Tuning a minibinder against a Paracoccaceae DUF1311 protein

The target is a DUF1311 domain-containing protein from Paracoccaceae, and the binder is a 77-residue minibinder.

Target sequence: MRRLLLAATMASVGAAAQAQTVDFDPAVAQSCLDRGDAGACIGLAADHCMLVTPGGGSTAGMGFCLRAELDWWDAALNTAYRQMVAQARRIDASEGGTPDRPSDIEALRAMQRAWIAYRDATCSYEELQWWGGTGAHGAGLSCRLQLTAAQTLRLRAMIYHE

Starting binder: MKLRDIYRNPDLSMEEVVEVYRENGFEVVEIKIVKKKGRYFYHSYMPDGTIAETLLPLRITPEEASKKRIPGVKIVM

Here is the predicted structure of the unmutated complex.
């Protein structure tokens, strides 16, 4: 309704149309991963964001911080998936004479499609456990964060370097 | 337990949620019990009036909840 509006602060604090600003630091996640802590790194940057962002412990602040780390992992997943596609194509090219070997690229694509469906269904089910409360959004974000990060790490572990 | 872990543990009591906030450096001073579409929820409030975890499901009756004693927390209907 009324955003950035002129008069009294009639709208709730979050009425502005501006991009939400949180103190999200991707180095928190990246430094953890560089130490080899793997799955223990999931959520750390969001946790840090909640502590350092003004209002980060509120329902809205937690949601913004969870979204920020989720977006970071989603970009990481897309990068890892592109690397896996390139690798799968190289494997198919080198295995062209191997009898009855399934297509590597087709299997990769099938796995990722199944993962997307699993993520969406699982996170919808977790949201349902909060039905009627505003915690459903946070539960959905937390679920998506966990699953997206885990899939990113799974793909990274399969990538051959060199 | 981190704040985001509240979302992965929907069976936490009001007391346990307050403790998770306090362990993470956030104070809760008031819980308001609210009814929405026939179900009971609660809001937790920080000293500056900021809402911590809006509309969490109430796991006990509102009568039981109003009688709880959580140090430093005012519970209101």
């Amino acid at each position: 309704m009324r955003r950035l509006l002129l008069a009294a602060t009639m709208a709730s604090v979050g009425a502005a149309a501006q991009a939400q600003t949180v103190d999200f630091d991707p180095a928190v996640a990246q430094s953890c991963l560089d130490r080899g802590d793997a799955g223990a790194c999931i959520g750390l940057a969001a946790d840090h964001c909640m502590l350092v962002t003004p209002g980060g412990g509120s329902t809205a602040g937690m949601g913004f911080c969870l979204r920020a780390e989720l977006d970071w992992w989603d970009a990481a997943l897309n990068t890892a998936y592109r690397q896996m596609v390139a690798q799968a194509r190289r494997i198919d090219a080198s295995e062209g004479g191997t009898p009855d070997r399934p297509s590597d690229i087709e299997a990769l694509r099938a796995m990722q499609r199944a993962w997307i469906a699993y993520r969406d269904a699982t996170c919808s089910y977790e949201e349902l456990q909060w039905w009627g409360g505003t915690g459903a959004h946070g539960a959905g974000l937390s679920c998506r964060l966990q699953l997206t990060a885990a899939q990113t790490l799974r793909l990274r572990a399969m990538i051959y370097h060199e | 337990m981190k704040l985001r872990d509240i979302y992965r543990n929907p069976d936490l009591s009001m007391e346990e949620v307050v403790e998770v906030y306090r362990e993470n450096g956030f104070e809760v001073v008031e819980i308001k019990i609210v009814k929405k579409k026939g179900r009971y929820f609660y809001h937790s409030y920080m000293p500056d009036g900021t809402i911590a975890e809006t509309l969490l499901p109430l796991r006990i009756t509102p009568e039981e909840a109003s009688k709880k004693r959580i140090p430093g927390v005012k519970i209101v209907m």

The site combines a helical surface, including target D47, M50, L51, M62 and L66, with two glycine-rich stretches, one around G57, S58 and T59 and the other from W130 to G135. Every structure and binding outcome here comes from computation, with nothing measured. Each variant is built on and compared with the best design so far, called the template.

Variant 1. R39G+E53K changes two binder strand residues. R39 hydrogen-bonds to the backbone of target W131, while E53 only grazes target T59. Relative to the template, the pair is predicted to strongly disfavor complex formation. G39 has no stable contact, and K53 rests on target M62. The lost bond, a floppier strand or the charge reversal could each contribute.

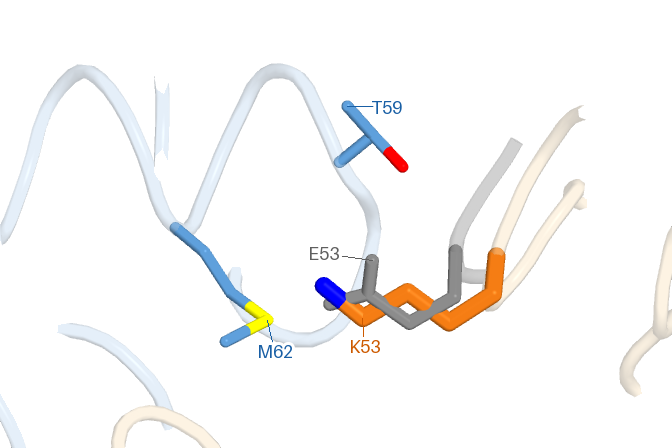
E53K beside target T59 and M62, with the old side chain gray, the new one orange and target residues blue. The close-ups each come from a single predicted structure, whose polar contacts are dashed; the text follows the consensus of the predictions, so the two can differ.

Variant 2. R4H+K36P alters the binder's first helix and first strand. R4 forms a salt bridge with target D47, bonds to the backbone of I42 and G43, and lies against L66; K36 skims target G132. Predicted affinity decreases. H4 retains only its contacts with G43, while P36 still skims G132. A shorter, mostly neutral histidine probably cannot replace arginine here, although the proline may share the blame.

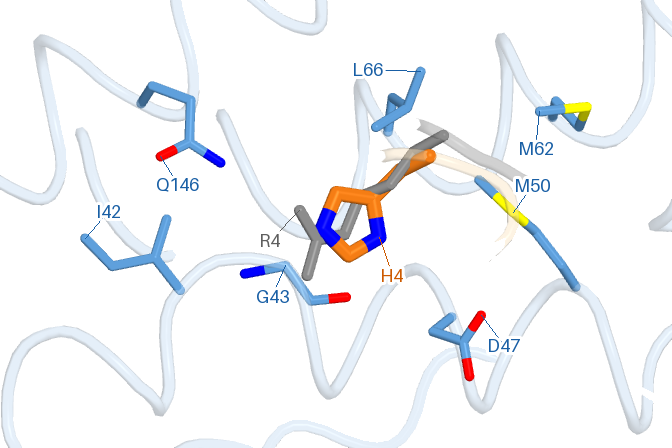
R4H with target I42, G43, D47 and L66 among the surrounding residues.

Variant 3. A52E replaces an alanine in the binder's third strand that lightly touches target G57, S58 and T59. The computed effect on binding is about nil. E52 hydrogen-bonds to the side chain and backbone of target T59, while binder R39 loses its bond to target W131. The new bonds may only repay the cost of taking a carboxylate out of water.

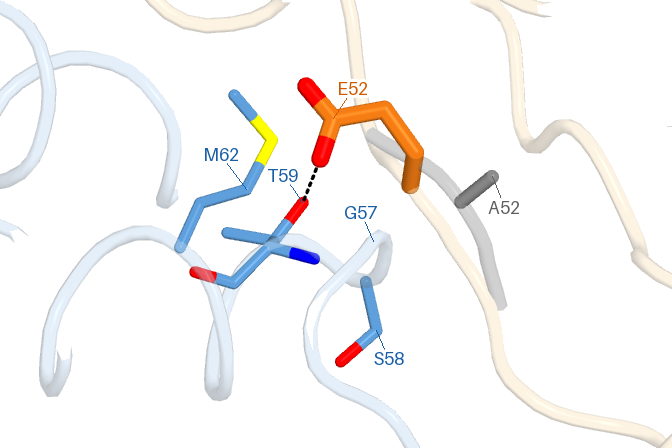
A52E next to target G57, S58, T59 and M62.

Variant 4. L56Y changes a binder loop leucine that leans on target W130. In the model, the complex forms about as readily. Y56 leans on the same tryptophan, suggesting that either side chain covers it adequately.

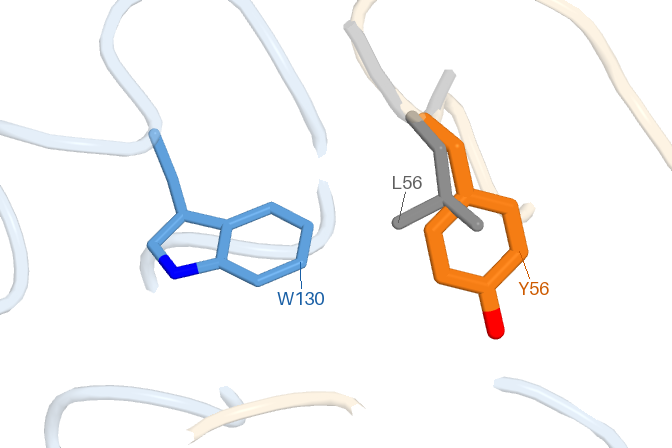
L56Y alongside target W130.

Variant 5. E53R is a single change at the third-strand glutamate that grazes target T59. It is predicted to disfavor complex formation. R53 bonds through its backbone to target T59 and T134, while binder R4 loses its bond to target G43. With E53K also part of a losing variant, a long, positive side chain seems ill suited here.

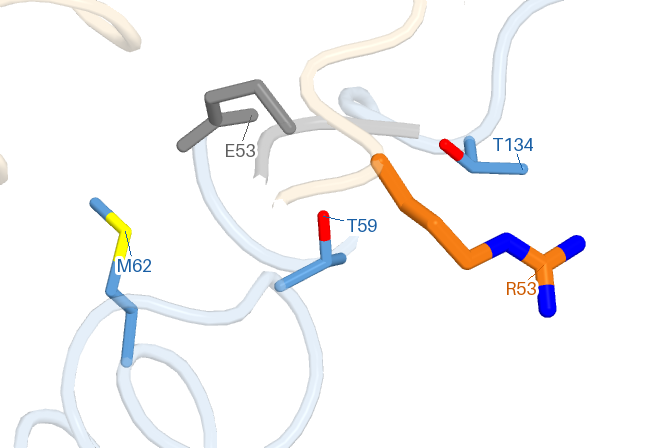
E53R near target T59, M62 and T134.

Variant 6. L3Y+F26Y introduces two tyrosines. Binder L3, in the first helix, sits against target M50 and M62, and loop residue F26 covers target L51 and G57. Modelled affinity falls below the template's. Y3 meets the same methionines and Y26 bonds to the target backbone at M50 and G57, but binder Y21 loses its bond to G57 and binder P10 leaves target W130. This variant alone cannot say which change costs more.

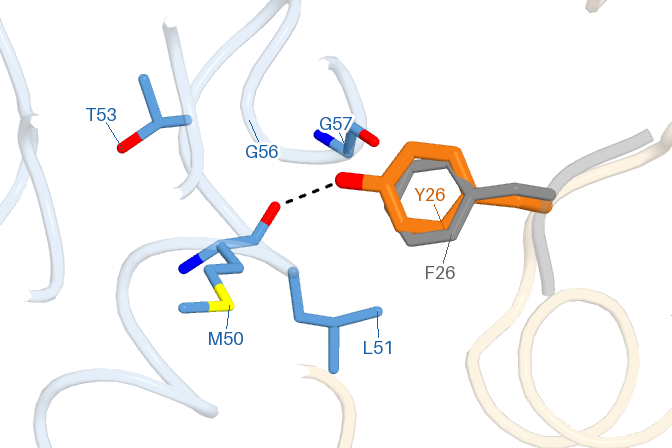
F26Y among target M50, L51, T53, G56 and G57.

Variant 7. I51Q changes a third-strand residue whose backbone hydrogen-bonds to the backbone of target T59. The predicted effect on binding is essentially neutral. Q51 only brushes target S58 and T59, so neither the isoleucine nor that bond appears indispensable in this template.

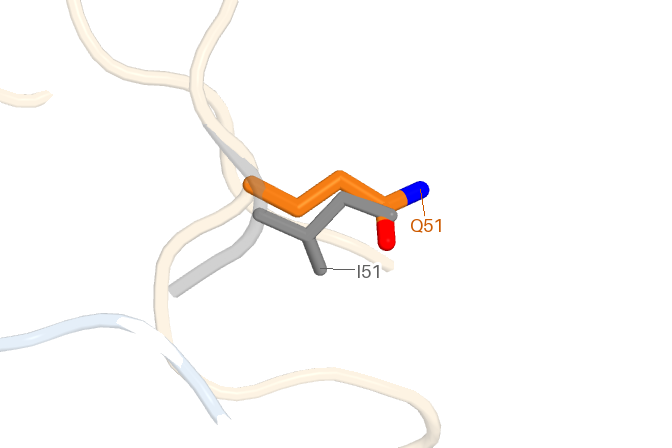
I51Q, with no target residue close enough to be drawn.

Variant 8. M46R replaces a methionine in the binder's second strand that rests on target G57. The complex is predicted to form far less readily. The model cannot place the binder reliably, so there are no new contacts to interpret. A bulky charged group may be hard to accommodate against this glycine-rich loop.

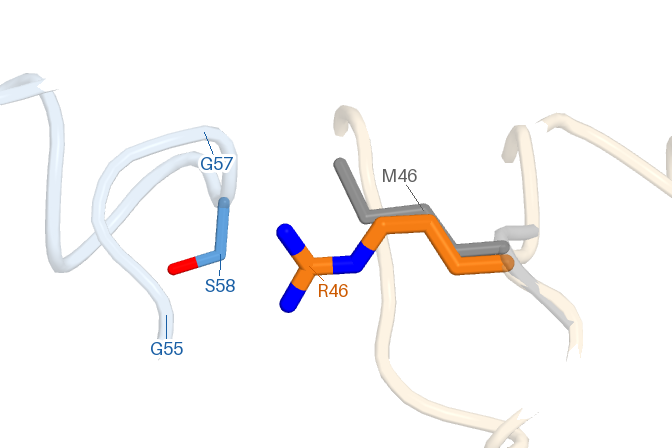
M46R near target G55, G57 and S58.

Variant 9. L55S shrinks a third-strand leucine that contacts target G133. This seems to leave predicted complex formation unaffected. S55 keeps that contact and adds hydrogen bonds to target T134, which may offset the loss of hydrophobic surface.

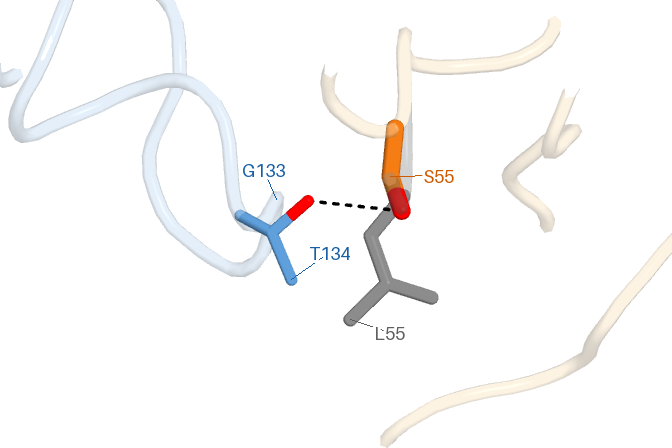
L55S beside target G133 and T134.

Variant 10. F26Y now comes alone, adding a hydroxyl to the binder ring that covers target L51 and G57. Predicted affinity increases, and this becomes the template. Y26 stays against G57 and hydrogen-bonds to the target backbone at M50 and G57. The hydroxyl probably satisfies exposed backbone groups that phenylalanine cannot. This also points to L3Y as the liability in variant 6. Elsewhere, binder K37 settles on target G132, and R39 gives up its bond to target W131.

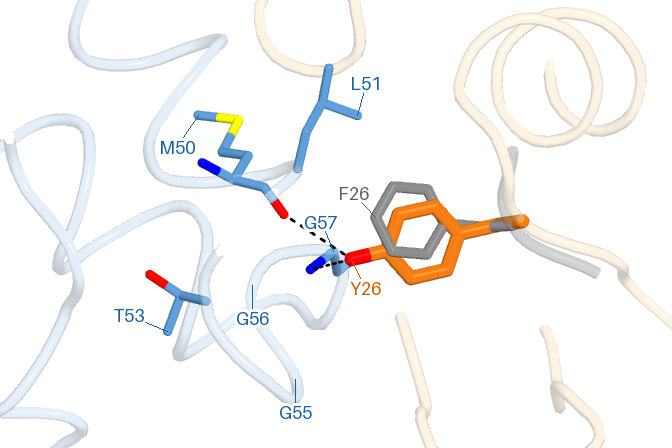
F26Y with target M50, L51 and the loop residues G55 to G57.

Variant 11. R8E+L55V changes binder R8, which forms a salt bridge from the first helix to target E126, and L55, which now touches target W130. The computed effect on binding is unfavorable. E8 loses the bridge and barely reaches target S142 and Q146, while V55 contacts target T134. Charge reversal is the likelier cause, since position 55 tolerated serine in the earlier template, but neither change is isolated.

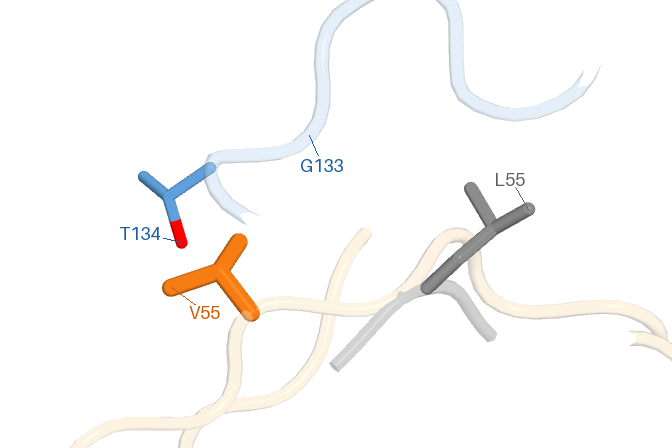
L55V near target G133 and T134, with the old binder laid onto the new pose.

Variant 12. E53D shortens the binder glutamate by one methylene. In this template, E53 lies against target G133, hydrogen-bonds to the side chain and backbone of T134, and bonds through its own backbone to T59. The modelled complex forms far less readily. No trustworthy binding pose emerges. Since the charge is unchanged, reach probably matters: aspartate may fall short of target T134.

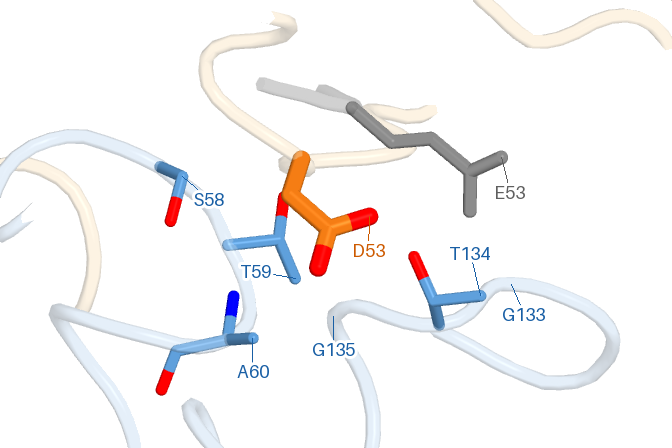
E53D near target T59, G133, T134 and G135, with the variant laid onto the earlier design's pose.

Variant 13. F41Y adds a hydroxyl to a second-strand ring that lies on target G132 and G133. Relative to the template, it is predicted to strongly disfavor complex formation. Y41 bonds to the backbone of target W131 but leaves the glycines, and binder K37 and E53 also lose their packing on that loop. The hydroxyl seems to disturb a close fit, so the substitution that helps at position 26 does not transfer.

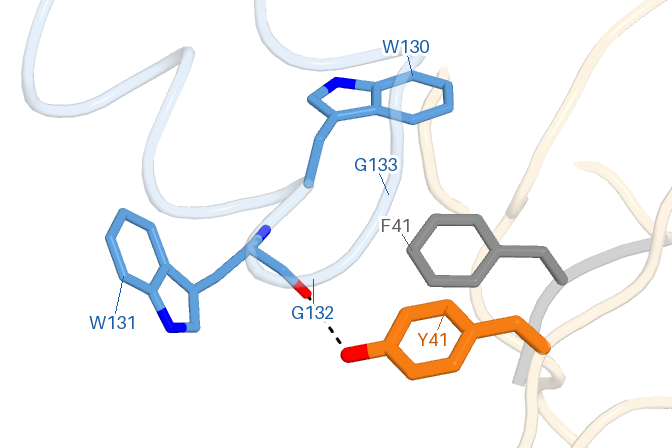
F41Y against the target segment from W130 to G133.

Variant 14. L3D+I51T changes the binder leucine on target M50 and M62 and the isoleucine whose backbone pairs with target T59. Predicted affinity drops sharply. The binder's placement becomes too uncertain to read contacts. L3D is the stronger suspect, because it puts a negative charge by two methionines and near target D47, whereas position 51 has already tolerated a polar residue.

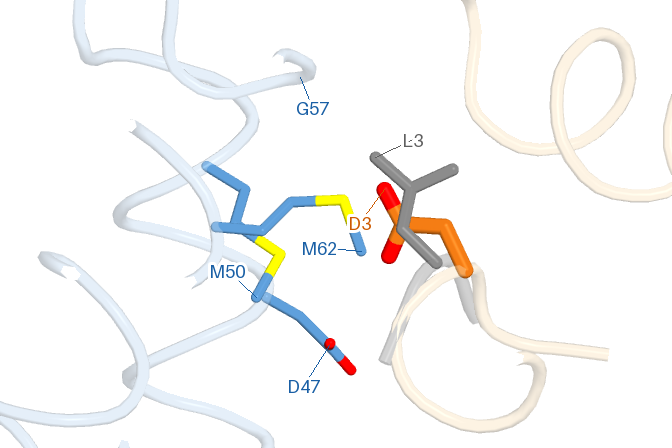
L3D with target D47, M50, G57 and M62.

Variant 15. K37I replaces a binder loop lysine that lies along target G132. The predicted effect on binding is unfavorable. I37 makes only glancing contact with target W131. A shorter, branched side chain probably cannot drape over the target loop as lysine does.

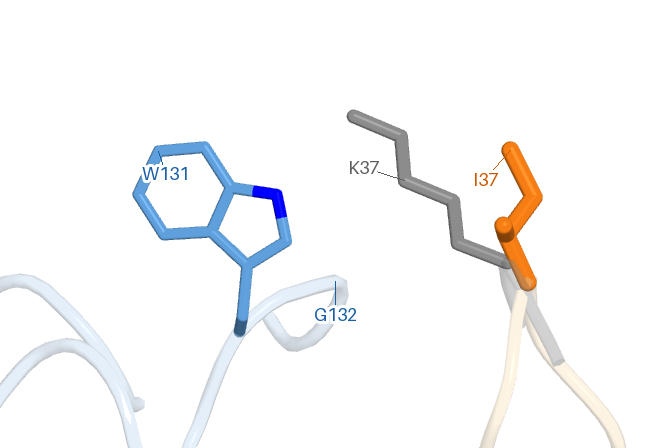
K37I beside target W131 and G132.

Variant 16. A52S adds a hydroxyl to the third-strand alanine, which now skims target G57 and T59. The complex is predicted to form more readily, and the change joins F26Y in the template. S52 itself touches the target only lightly, but binder R4 gains contact with target M50 and binder I6 with target M62. The benefit may come from a subtle reseating of the first helix; the serine's own contacts do not explain it.

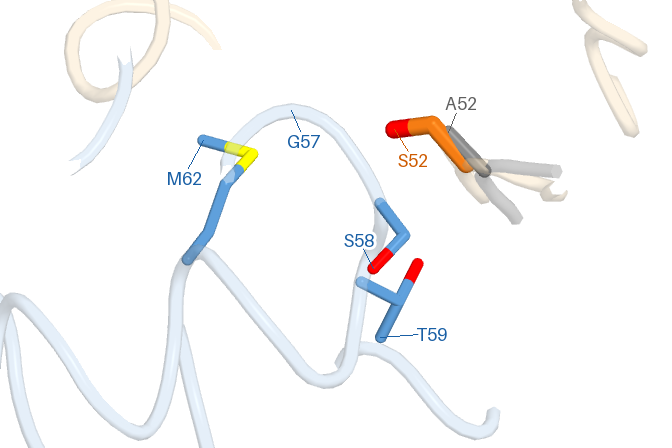
A52S near target G57, S58, T59 and M62.

Variant 17. M14P+I51Y changes binder M14, in the second helix and without stable target contact, and I51, with its backbone bond to target T59. Together they are predicted to favor complex formation, and both enter the template. Y51 keeps the backbone pairing and adds a hydrogen bond to target T134, linking both glycine-rich stretches. That is a plausible source of the gain, but P14, though still off the interface, might help by stiffening the start of its helix.

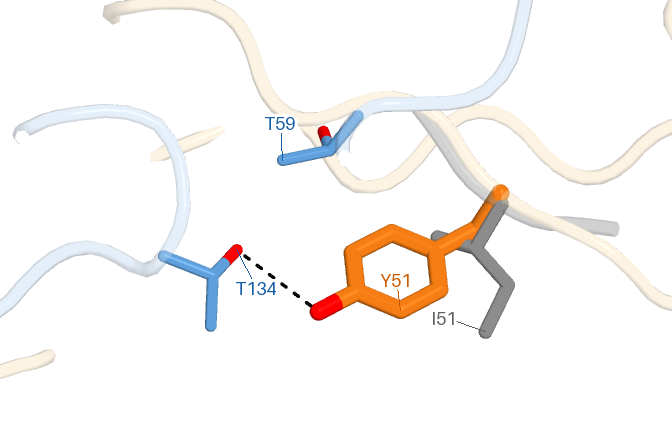
I51Y with target T59 and T134.

Variant 18. Y7F+S52L changes binder Y7, which reaches from the first helix to target M62, L66, W130, G138, A139 and S142, and S52, which now rests on target S58. Computed affinity decreases. F7 keeps most of those neighbors but loses S142, L52 shifts to target T59, and binder L3 and R4 leave target M50. Leucine may undo the helix seating seen with serine, or the missing tyrosine hydroxyl may matter.

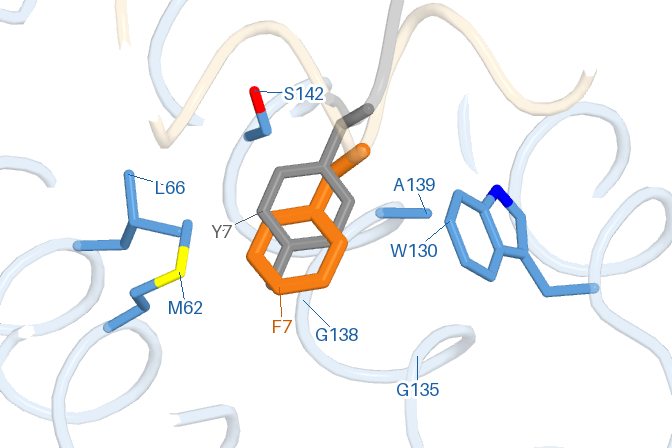
Y7F surrounded by target M62, L66, W130, G138, A139 and S142.

Variant 19. Y7F+L55W pairs the same change in that helical pocket with a larger replacement for binder L55, which touches target W130. The modelled effect on binding is unfavorable. F7 retains the tyrosine's neighbors, W55 packs against target Q129 and W130 and bonds to the Q129 backbone, and binder S52 leaves target S58. The contacts offer no clear explanation. Y7F appears in two losing variants, which casts suspicion on it without isolating it.

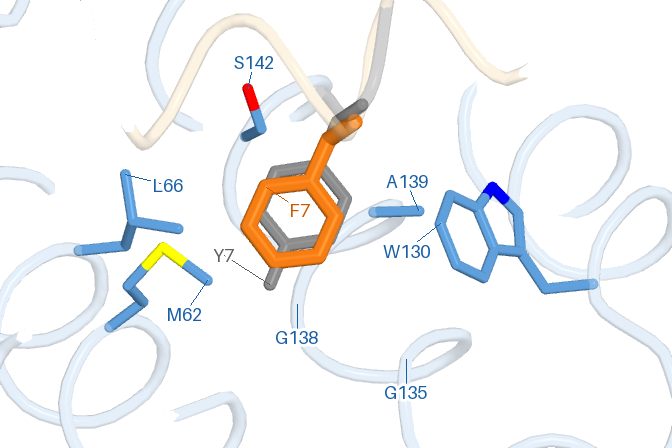
Y7F in the pocket formed by target M62, L66, W130, G135, G138, A139 and S142.

The best design is variant 17, carrying M14P+F26Y+I51Y+A52S. Its predicted binding is far better than the starting binder's, and its interface is modelled with confidence.

Final binder: MKLRDIYRNPDLSPEEVVEVYRENGYEVVEIKIVKKKGRYFYHSYMPDGTYSETLLPLRITPEEASKKRIPGVKIVM

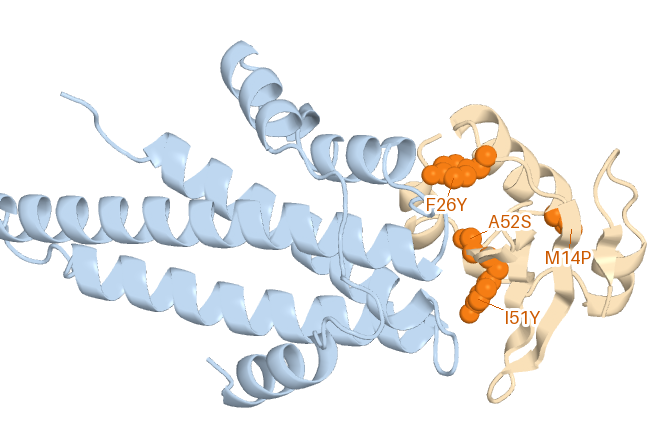
The final complex, with the target pale blue, the binder pale orange and the side chains that differ from the start as orange spheres.

On the target's helical surface, the predictions favor keeping the binder's first helix intact: leucine at 3 against target M50 and M62, arginine at 4 for target D47 and the nearby backbone, and tyrosine at 7 in the pocket by target L66 and W130. Arginine at 8 is also the safer choice. Evidence for these four comes from paired changes.

Around the glycine-rich stretches, the predictions favor close packing and well-placed hydrogen bonds. That means binder tyrosine at 26 for the target backbone at M50 and G57, phenylalanine at 41 and lysine at 37 against the target's W130 to G133 segment, and a full-length glutamate at 53 for target T134. Methionine at 46 and a small serine at 52 suit the area around target S58, and tyrosine at 51 is favored in combination with proline at 14. Positions 55 and 56 allow some variation.

The models argue against arginine at 46, a shorter or positive residue at 53, a hydroxyl on the ring at 41, isoleucine at 37, and probably tyrosine or aspartate at 3. An added hydrogen bond is not enough for a predicted gain, especially when it comes at the expense of packing against the target's loops.